The target is a bacterial nucleotidyltransferase, or possibly one domain of it. Its site is a largely helical surface that mixes hydrophobic, polar and charged side chains. The binder is a nanobody, numbered sequentially along its chain.

Target sequence: MTKFQSLYEDFRSALERFDEILKEPKNDIVRDSAIKRFELVFELAWKTTKAYLEDYHNGTCVSPRECFREAFRIGLIEHDEHWIGMTATRNYTVHAYKQALAEKIYVELPQTLIMFKKLAEAFEKNKSA

Starting nanobody: EVQLVESGGGLVQPGGSLRLSCTASGMIFTLFFMGWYRQAPGNQRELAATIGILGSTEYADSVKGRFTISRDKNTVYLQMNSLKPEDTAVYYCHLDLAFGEFGLLEYWGQGTQVTVSS

Structure prediction before any mutation:
Amino acid sequence: MTKFQSLYEDFRSALERFDEILKEPKNDIVRDSAIKRFELVFELAWKTTKAYLEDYHNGTCVSPRECFREAFRIGLIEHDEHWIGMTATRNYTVHAYKQALAEKIYVELPQTLIMFKKLAEAFEKNKSA
Amino acid sequence: EVQLVESGGGLVQPGGSLRLSCTASGMIFTLFFMGWYRQAPGNQRELAATIGILGSTEYADSVKGRFTISRDKNTVYLQMNSLKPEDTAVYYCHLDLAFGEFGLLEYWGQGTQVTVSS
Repeated sequence: MTKFQSLYEDFRSALERFDEILKEPKNDIVRDSAIKRFELVFELAWKTTKAYLEDYHNGTCVSPRECFREAFRIGLIEHDEHWIGMTATRNYTVHAYKQALAEKIYVELPQTLIMFKKLAEAFEKNKSA
Repeated sequence: EVQLVESGGGLVQPGGSLRLSCTASGMIFTLFFMGWYRQAPGNQRELAATIGILGSTEYADSVKGRFTISRDKNTVYLQMNSLKPEDTAVYYCHLDLAFGEFGLLEYWGQGTQVTVSS
């Protein structure tokens, strides 16, 4: 099992749990859990991308922003501006102990789920080719 | 400091259209949410529309299908179609923004009058 395959399995598992929590009726517990699951999925998304580049494209990246830029360059994802916005959202999760900010972050999470699902689909299509 | 330039208000007949814009400039910041709230005389200020950094949108039920919010970097636009007399209000640009690693700060525009009457 390659480093990419191991990380991709972790990414998929975390993504399923993120999808699950976003289907629950909102309350403070669901919101805070969704933010923590977003943080994990985000970290796995860019680390899986790094492993993908290293294992299959003779490349690398060392930060979330760089990894998503490289993913766009090789055609793995379509729109890098939204990934930059997602990186900003991730950075602000460190302040999610503030209820007003946690509410704002939570509103954006359904869009992040859509983007992560597209990335997972792209990995699936390209891991066999 | 953040500076706001609002435009696009005015007087229009029922069924007409207006396009509001709000541009934020100044120090380096990240615009997390942008949008408009409106206040008719004697009423509380209420949400009209917002758009988030990832493109998520929210609309008041009373404007859905008639108003469209969009953003381009530091500028947010509200296209208002099929305007009704009940849309008459002062429309305030509202921004949630952050400076570096600080939390979100709210900024409000001075307001733009929209009047819909025969």

All structures and binding effects here are model predictions, not experimental findings. Each mutant is built from and compared with the baseline, the best design so far, which is initially the starting nanobody.

## Mutant 1

Problem: How would F33G/I53R/L54Y change the binder's engagement with the target?

Solution: It is predicted to weaken engagement greatly. In the baseline, binder Phe33 in CDR1 rests on target Lys104, Val107 and Glu108. In CDR2, Ile53 and Leu54 cover target Gly85, with Leu54 also reaching His82, Met86, Glu108 and Gln111. The mutant cannot be placed reliably, so its contacts are unknown. Removing a ring while enlarging both aliphatic side chains plausibly spoils the fit.

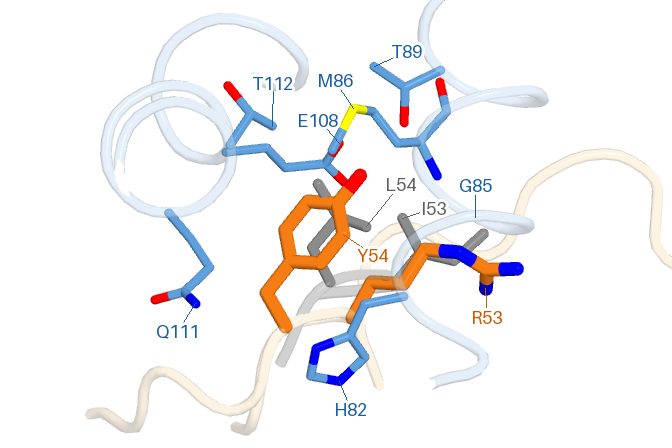
L54Y and I53R near target Gly85, Met86 and Glu108, with old side chains gray, new ones orange and target residues blue. These views use one predicted model apiece and draw its polar contacts as dashes; the description keeps to bonds found in a majority of the models.

## Mutant 2

Problem: Is the F33H/L54Y/G103V variant a weaker or stronger partner for the target?

Solution: Far weaker, the prediction suggests, again without a trustworthy pose. Binder Phe33 becomes more polar, Leu54 grows bulkier, and Gly103 in CDR3, which only grazes target Lys98, gains a branched side chain. Both mutants so far alter positions 33 and 54, which makes these suspects without separating their effects.

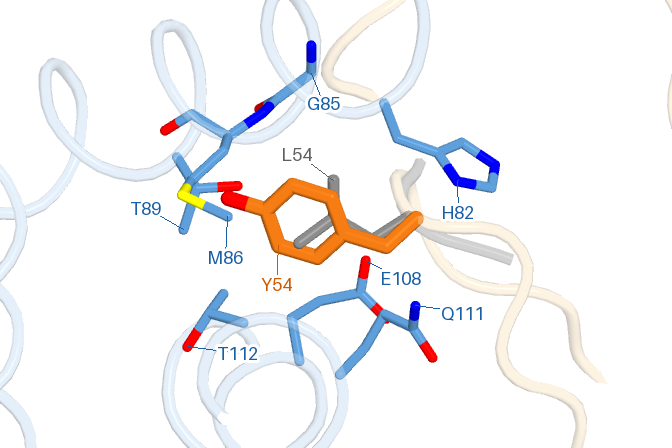
L54Y, laid onto the earlier design's pose, near target His82, Met86 and Gln111.

## Mutant 3

Problem: Does F32L/F99E compromise recognition of the target?

Solution: No, predicted recognition improves, and this becomes the baseline. Binder Phe32 in CDR1 lay against target Thr89, Tyr92, Leu101, Lys104 and Ile105, whereas Leu32 meets Ala88 and Tyr92. The pose shifts: binder Phe33 takes over target Leu101 and Ile105, while binder Leu104 leaves Leu101. Position 99 in CDR3 makes no lasting contact before or after. The rearrangement may explain the gain, but neither substitution is tested alone.

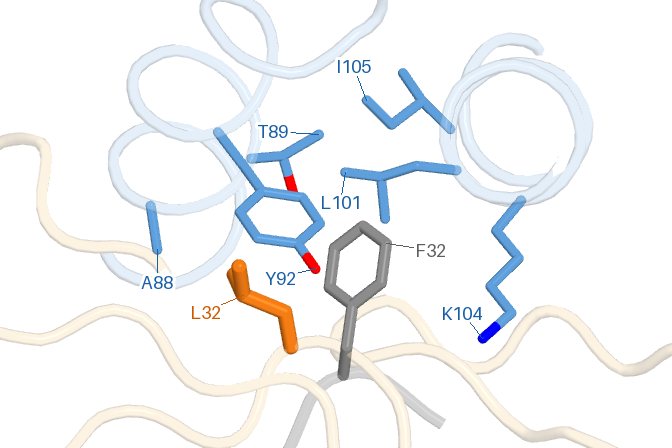
F32L beside target Ala88, Tyr92, Leu101 and Ile105.

## Mutant 4

Problem: How would E58L change the binder's engagement with the target?

Solution: It greatly strengthens modelled engagement and is carried forward. Binder Glu58 in CDR2 hardly reached target Val107, but Leu58 nestles against Glu103, Lys104 and Val107. Target Lys104 also gains a hydrogen bond from the binder's framework Tyr37 and contact with Thr50. Leucine probably suits the valine and the nonpolar stems of the charged residues, and it removes a negative charge near target Glu103.

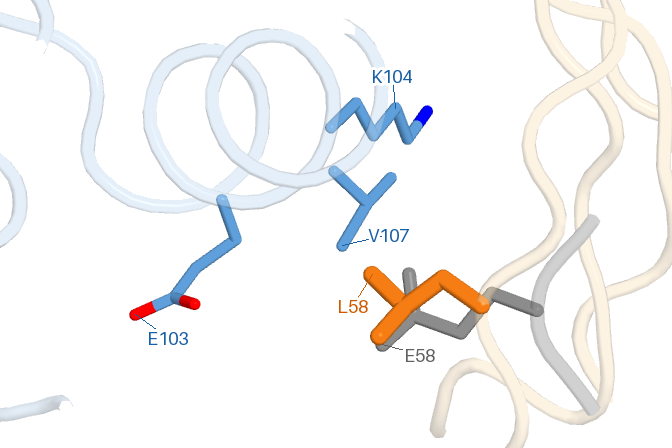
E58L with target Glu103, Lys104 and Val107.

## Mutant 5

Problem: Is the T50Y/G103E/L104F variant a weaker or stronger partner for the target?

Solution: Stronger, by prediction, so all three substitutions enter the baseline. Binder Tyr50 in CDR2 keeps threonine's contact with target Lys104 and adds a hydrogen bond. In CDR3, Leu104 had come to rest on target His95, while Phe104 spreads across Tyr92, His95, Lys98 and Leu101. Binder Glu103 loses glycine's backbone hydrogen bond to target Tyr92 and only brushes His95.

Meanwhile, binder Ile53 replaces Leu32 on target Ala88 and Tyr92. The new rings look like the useful additions, though the credit cannot be divided.

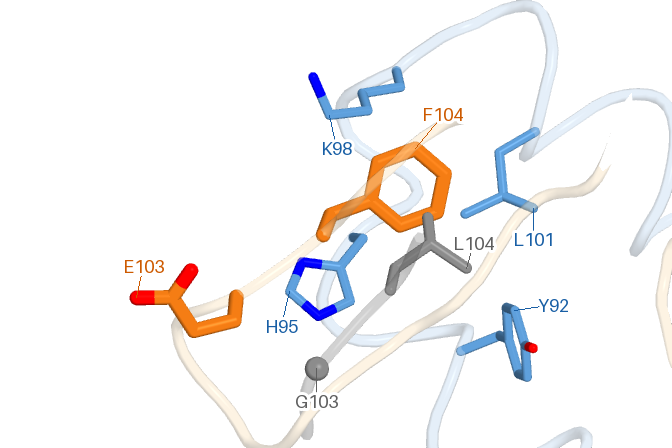
L104F and G103E near target Tyr92, His95, Lys98 and Leu101.

## Mutant 6

Problem: Does M34S compromise recognition of the target?

Solution: No, predicted recognition is essentially unaffected, and the baseline stands. Neither methionine nor serine at this CDR1 position holds a steady target contact, which probably explains the tolerance. Binder Leu58 loses touch with target Glu103 and Val107 at no evident cost.

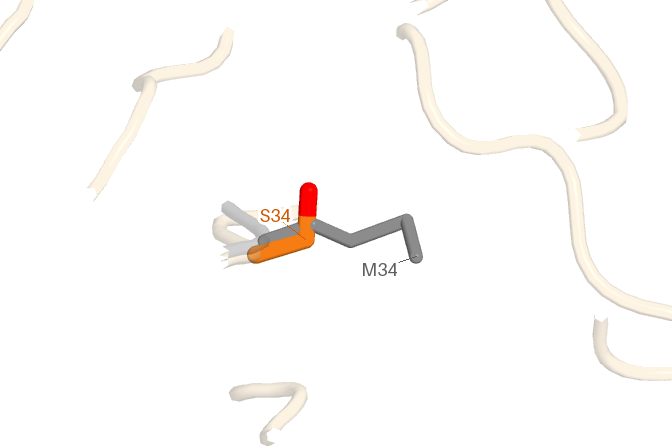
M34S, with no target residue close enough to be drawn.

## Mutant 7

Problem: How would I53K change the binder's engagement with the target?

Solution: It sharply weakens predicted engagement. Binder Ile53 covers target Gly85, Ala88 and Tyr92, and its backbone hydrogen-bonds to Glu108. Lys53 forms a salt bridge with target Glu81 and stays on Gly85, but gives up the rest. The pose moves, and binder Tyr37 loses its bond to target Lys104. A new charge pair apparently cannot replace a well-seated hydrophobic side chain.

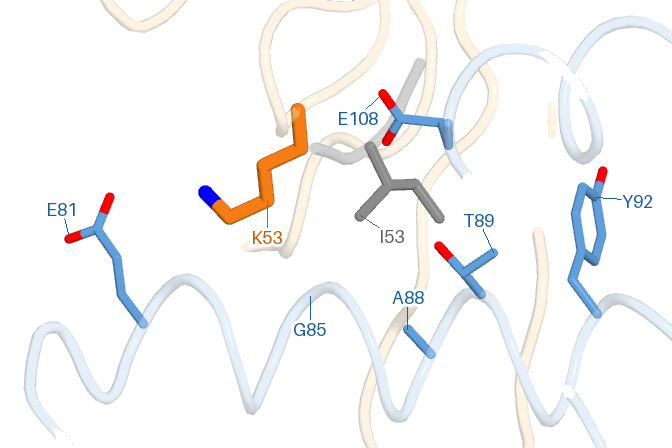
I53K among target Glu81, Gly85, Ala88 and Tyr92.

## Mutant 8

Problem: Is the L97P/G100S variant a weaker or stronger partner for the target?

Solution: Much weaker, in the model. Binder position 97 skims target Tyr92 as either residue, but Ser100 loses the backbone hydrogen bond that Gly100 makes to target His95. Bonds from binder Tyr37 and Gly55 also disappear. Proline restricts the backbone and serine lacks glycine's freedom, so either could distort CDR3.

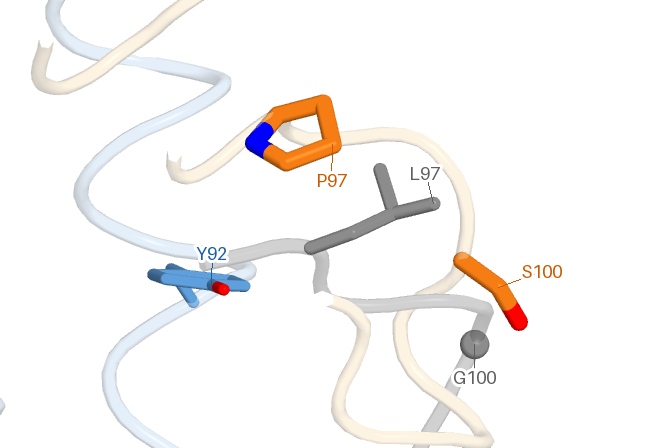
G100S and L97P near target Tyr92.

## Mutant 9

Problem: Does S56A/D96S compromise recognition of the target?

Solution: No, computed recognition stays about level, and the baseline is retained. In CDR2, Ala56 loses serine's hydrogen bond to the backbone of target Val107 but still lies against Val107 and Glu108. In CDR3, Ser96 drops aspartate's salt bridge with target Lys104 and its contact with Leu101, while keeping the backbone bond to Tyr92. These polar side-chain links seem dispensable, perhaps because they gain little over contact with water.

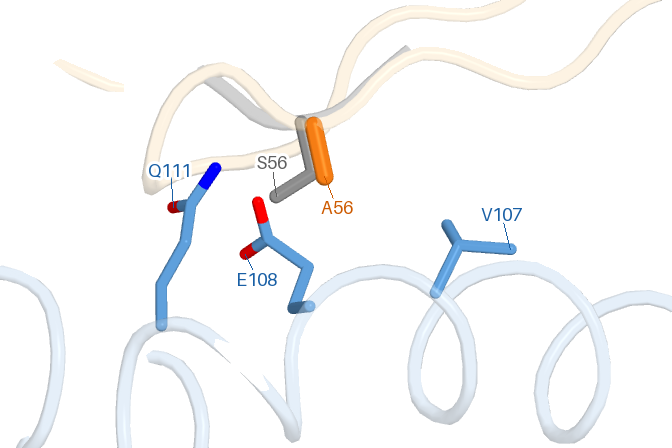
S56A beside target Val107, Glu108 and Gln111.

## Mutant 10

Problem: How would F102H change the binder's engagement with the target?

Solution: It leaves predicted engagement about the same and is not adopted. Either ring at this CDR3 position only grazes target His95, so there is probably little to lose. The hydrogen bond from binder Tyr50 to target Lys104 vanishes without apparent penalty, as it also does in mutant 9.

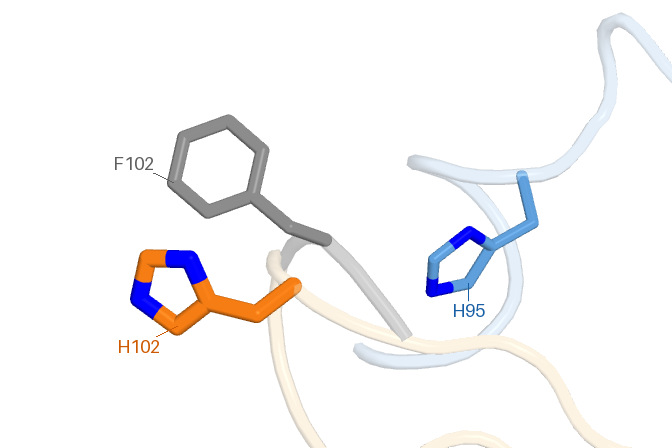
F102H next to target His95.

## Mutant 11

Problem: Is the I53Y/G55K variant a weaker or stronger partner for the target?

Solution: Far weaker, according to the prediction. Binder Tyr53 keeps target Gly85 and the backbone bond to Glu108, but leaves Ala88 and Tyr92. Lys55 loses glycine's backbone bond to target Glu108 and forms no salt bridge in return. The pose shifts, suggesting that this CDR2 turn accommodates one or both larger residues poorly.

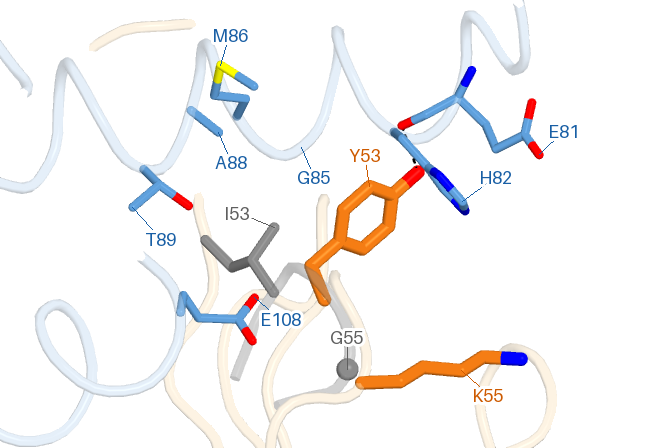
I53Y and G55K near target Gly85, Ala88 and Glu108.

## Mutant 12

Problem: Does F104G compromise recognition of the target?

Solution: Yes, predicted recognition is severely compromised. Binder Phe104 lies across target Tyr92, His95, Lys98 and Leu101, which glycine scarcely reaches. Binder Gly100 also loses its bond to target His95. This lone substitution shows that position 104 matters, probably because its ring covers nonpolar surface and steadies CDR3.

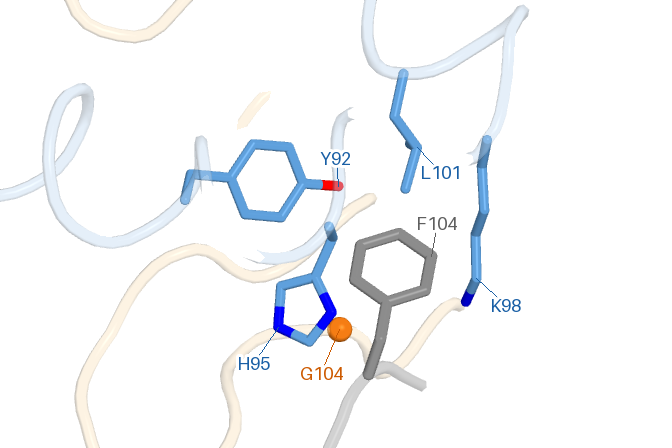
F104G facing target Tyr92, His95, Lys98 and Leu101.

## Mutant 13

Problem: How would I53T/L54F/F102L change the binder's engagement with the target?

Solution: It is expected to weaken engagement greatly. Binder Thr53, smaller and more polar than isoleucine, misses target Ala88 and Tyr92. Phe54 leaves target Gly85 but adds His82, Gln111 and Met115, while Leu102 trades a glancing contact with His95 for one with Asn91. The wider reach at position 54 does not rescue the mutant, and the loss at 53 is a plausible cause.

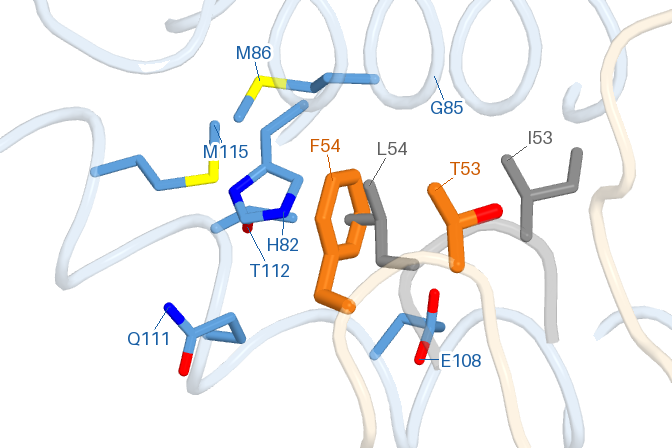
L54F and I53T near target His82, Gly85, Met86 and Met115.

## Mutant 14

Problem: Is the S56R/E103Q/F104Q variant a weaker or stronger partner for the target?

Solution: Much weaker, as modelled. Binder Arg56 reaches target Gln111 but loses serine's bond to the Val107 backbone. Neither new glutamine holds a steady contact, and binder Ile53 slips off target Ala88 and Tyr92. Given mutant 12, losing the Phe104 ring could be enough to explain the result, so arginine's own effect remains uncertain.

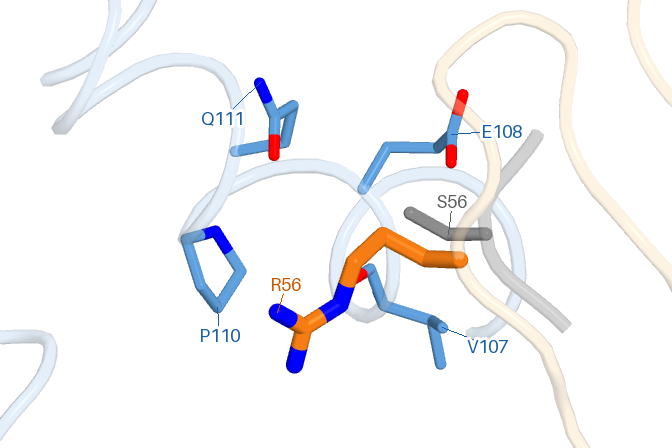
S56R beside target Val107, Glu108 and Gln111.

## Mutant 15

Problem: Does Y50A/L54I compromise recognition of the target?

Solution: Yes, computed recognition suffers badly. Binder Ala50 no longer reaches target Lys104. Ile54 stays on target Glu108 and picks up Gln111 but leaves Gly85 and Met86, and neighbouring Ile53 loses Ala88 and Tyr92. Isoleucine branches closer to the backbone than leucine, which may unseat CDR2, although the missing tyrosine could matter as much.

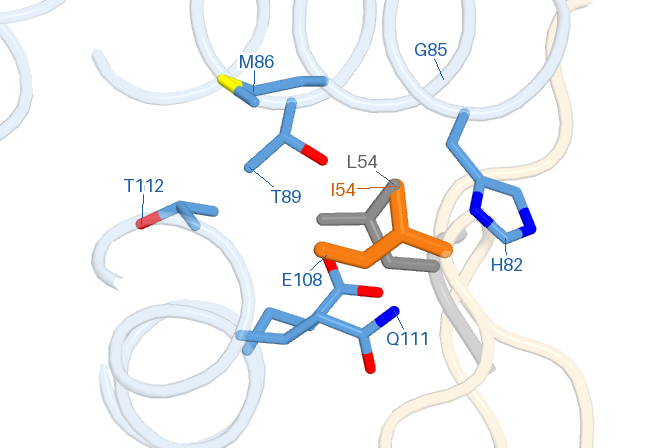
L54I near target Gly85, Met86, Glu108 and Gln111.

## Mutant 16

Problem: How would L32F change the binder's engagement with the target?

Solution: It strengthens predicted engagement and becomes the baseline. Binder Leu32 has no steady contact at this stage, and the restored Phe32 only brushes target Tyr92. Binder Phe33 regains target Leu101, while Tyr50 loses its hydrogen bond to Lys104. These small changes do not fully explain the gain. Since mutant 3 includes the reverse substitution, the preference here may depend on the surrounding residues.

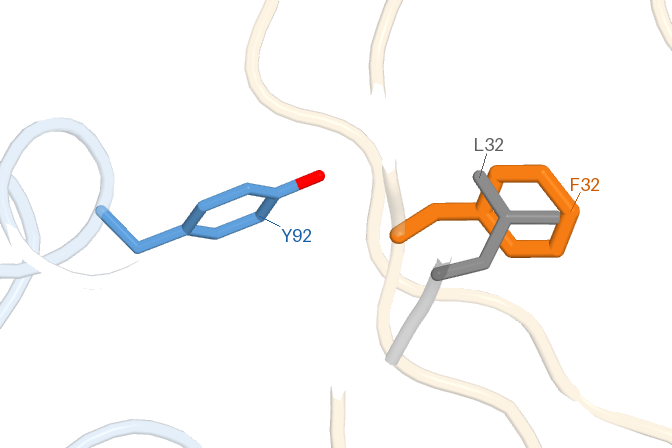
L32F near target Tyr92.

## What the predictions favor

Mutant 16 is the best design overall, with a confidently modelled interface and far better predicted binding than the start. Its net substitutions are T50Y/E58L/F99E/G103E/L104F.

Final nanobody: EVQLVESGGGLVQPGGSLRLSCTASGMIFTLFFMGWYRQAPGNQRELAAYIGILGSTLYADSVKGRFTISRDKNTVYLQMNSLKPEDTAVYYCHLDLAEGEFEFLEYWGQGTQVTVSS

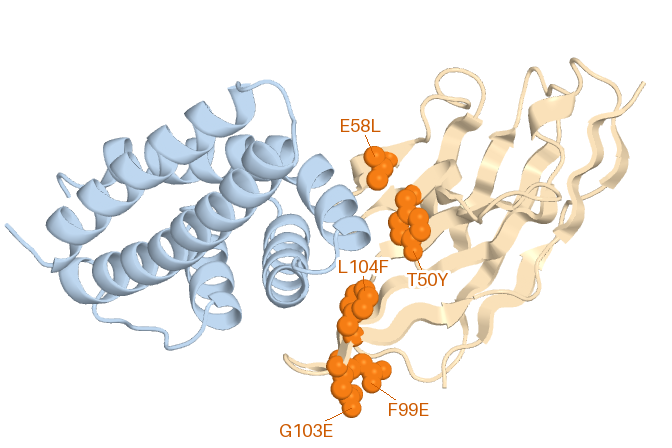
The whole final complex, with the target pale blue, the binder pale orange and side chains that differ from the start as orange spheres.

The predictions favor well-fitted hydrophobic side chains at this site. Single substitutions give the clearest support to binder Ile53 over target Gly85, Ala88 and Tyr92, to Leu58 against target Glu103, Lys104 and Val107, and to Phe104 across target Tyr92, His95, Lys98 and Leu101. Phe32 is also preferred in the final setting. Binder Phe33, Tyr50 and Leu54 appear worth keeping, though they are only changed alongside other positions.

Backbone hydrogen bonds complete the modelled interface, running from CDR2 to target Glu108 and from CDR3 to Tyr92 and His95. This argues for retaining binder Gly55 and Gly100 and avoiding proline at 97. Binder positions 34, 56, 96 and 102 tolerate the modest replacements in mutants 6, 9 and 10. Above all, the predictions discourage stripping the ring from binder position 104 or trading the hydrophobic fit at 53 for a salt bridge.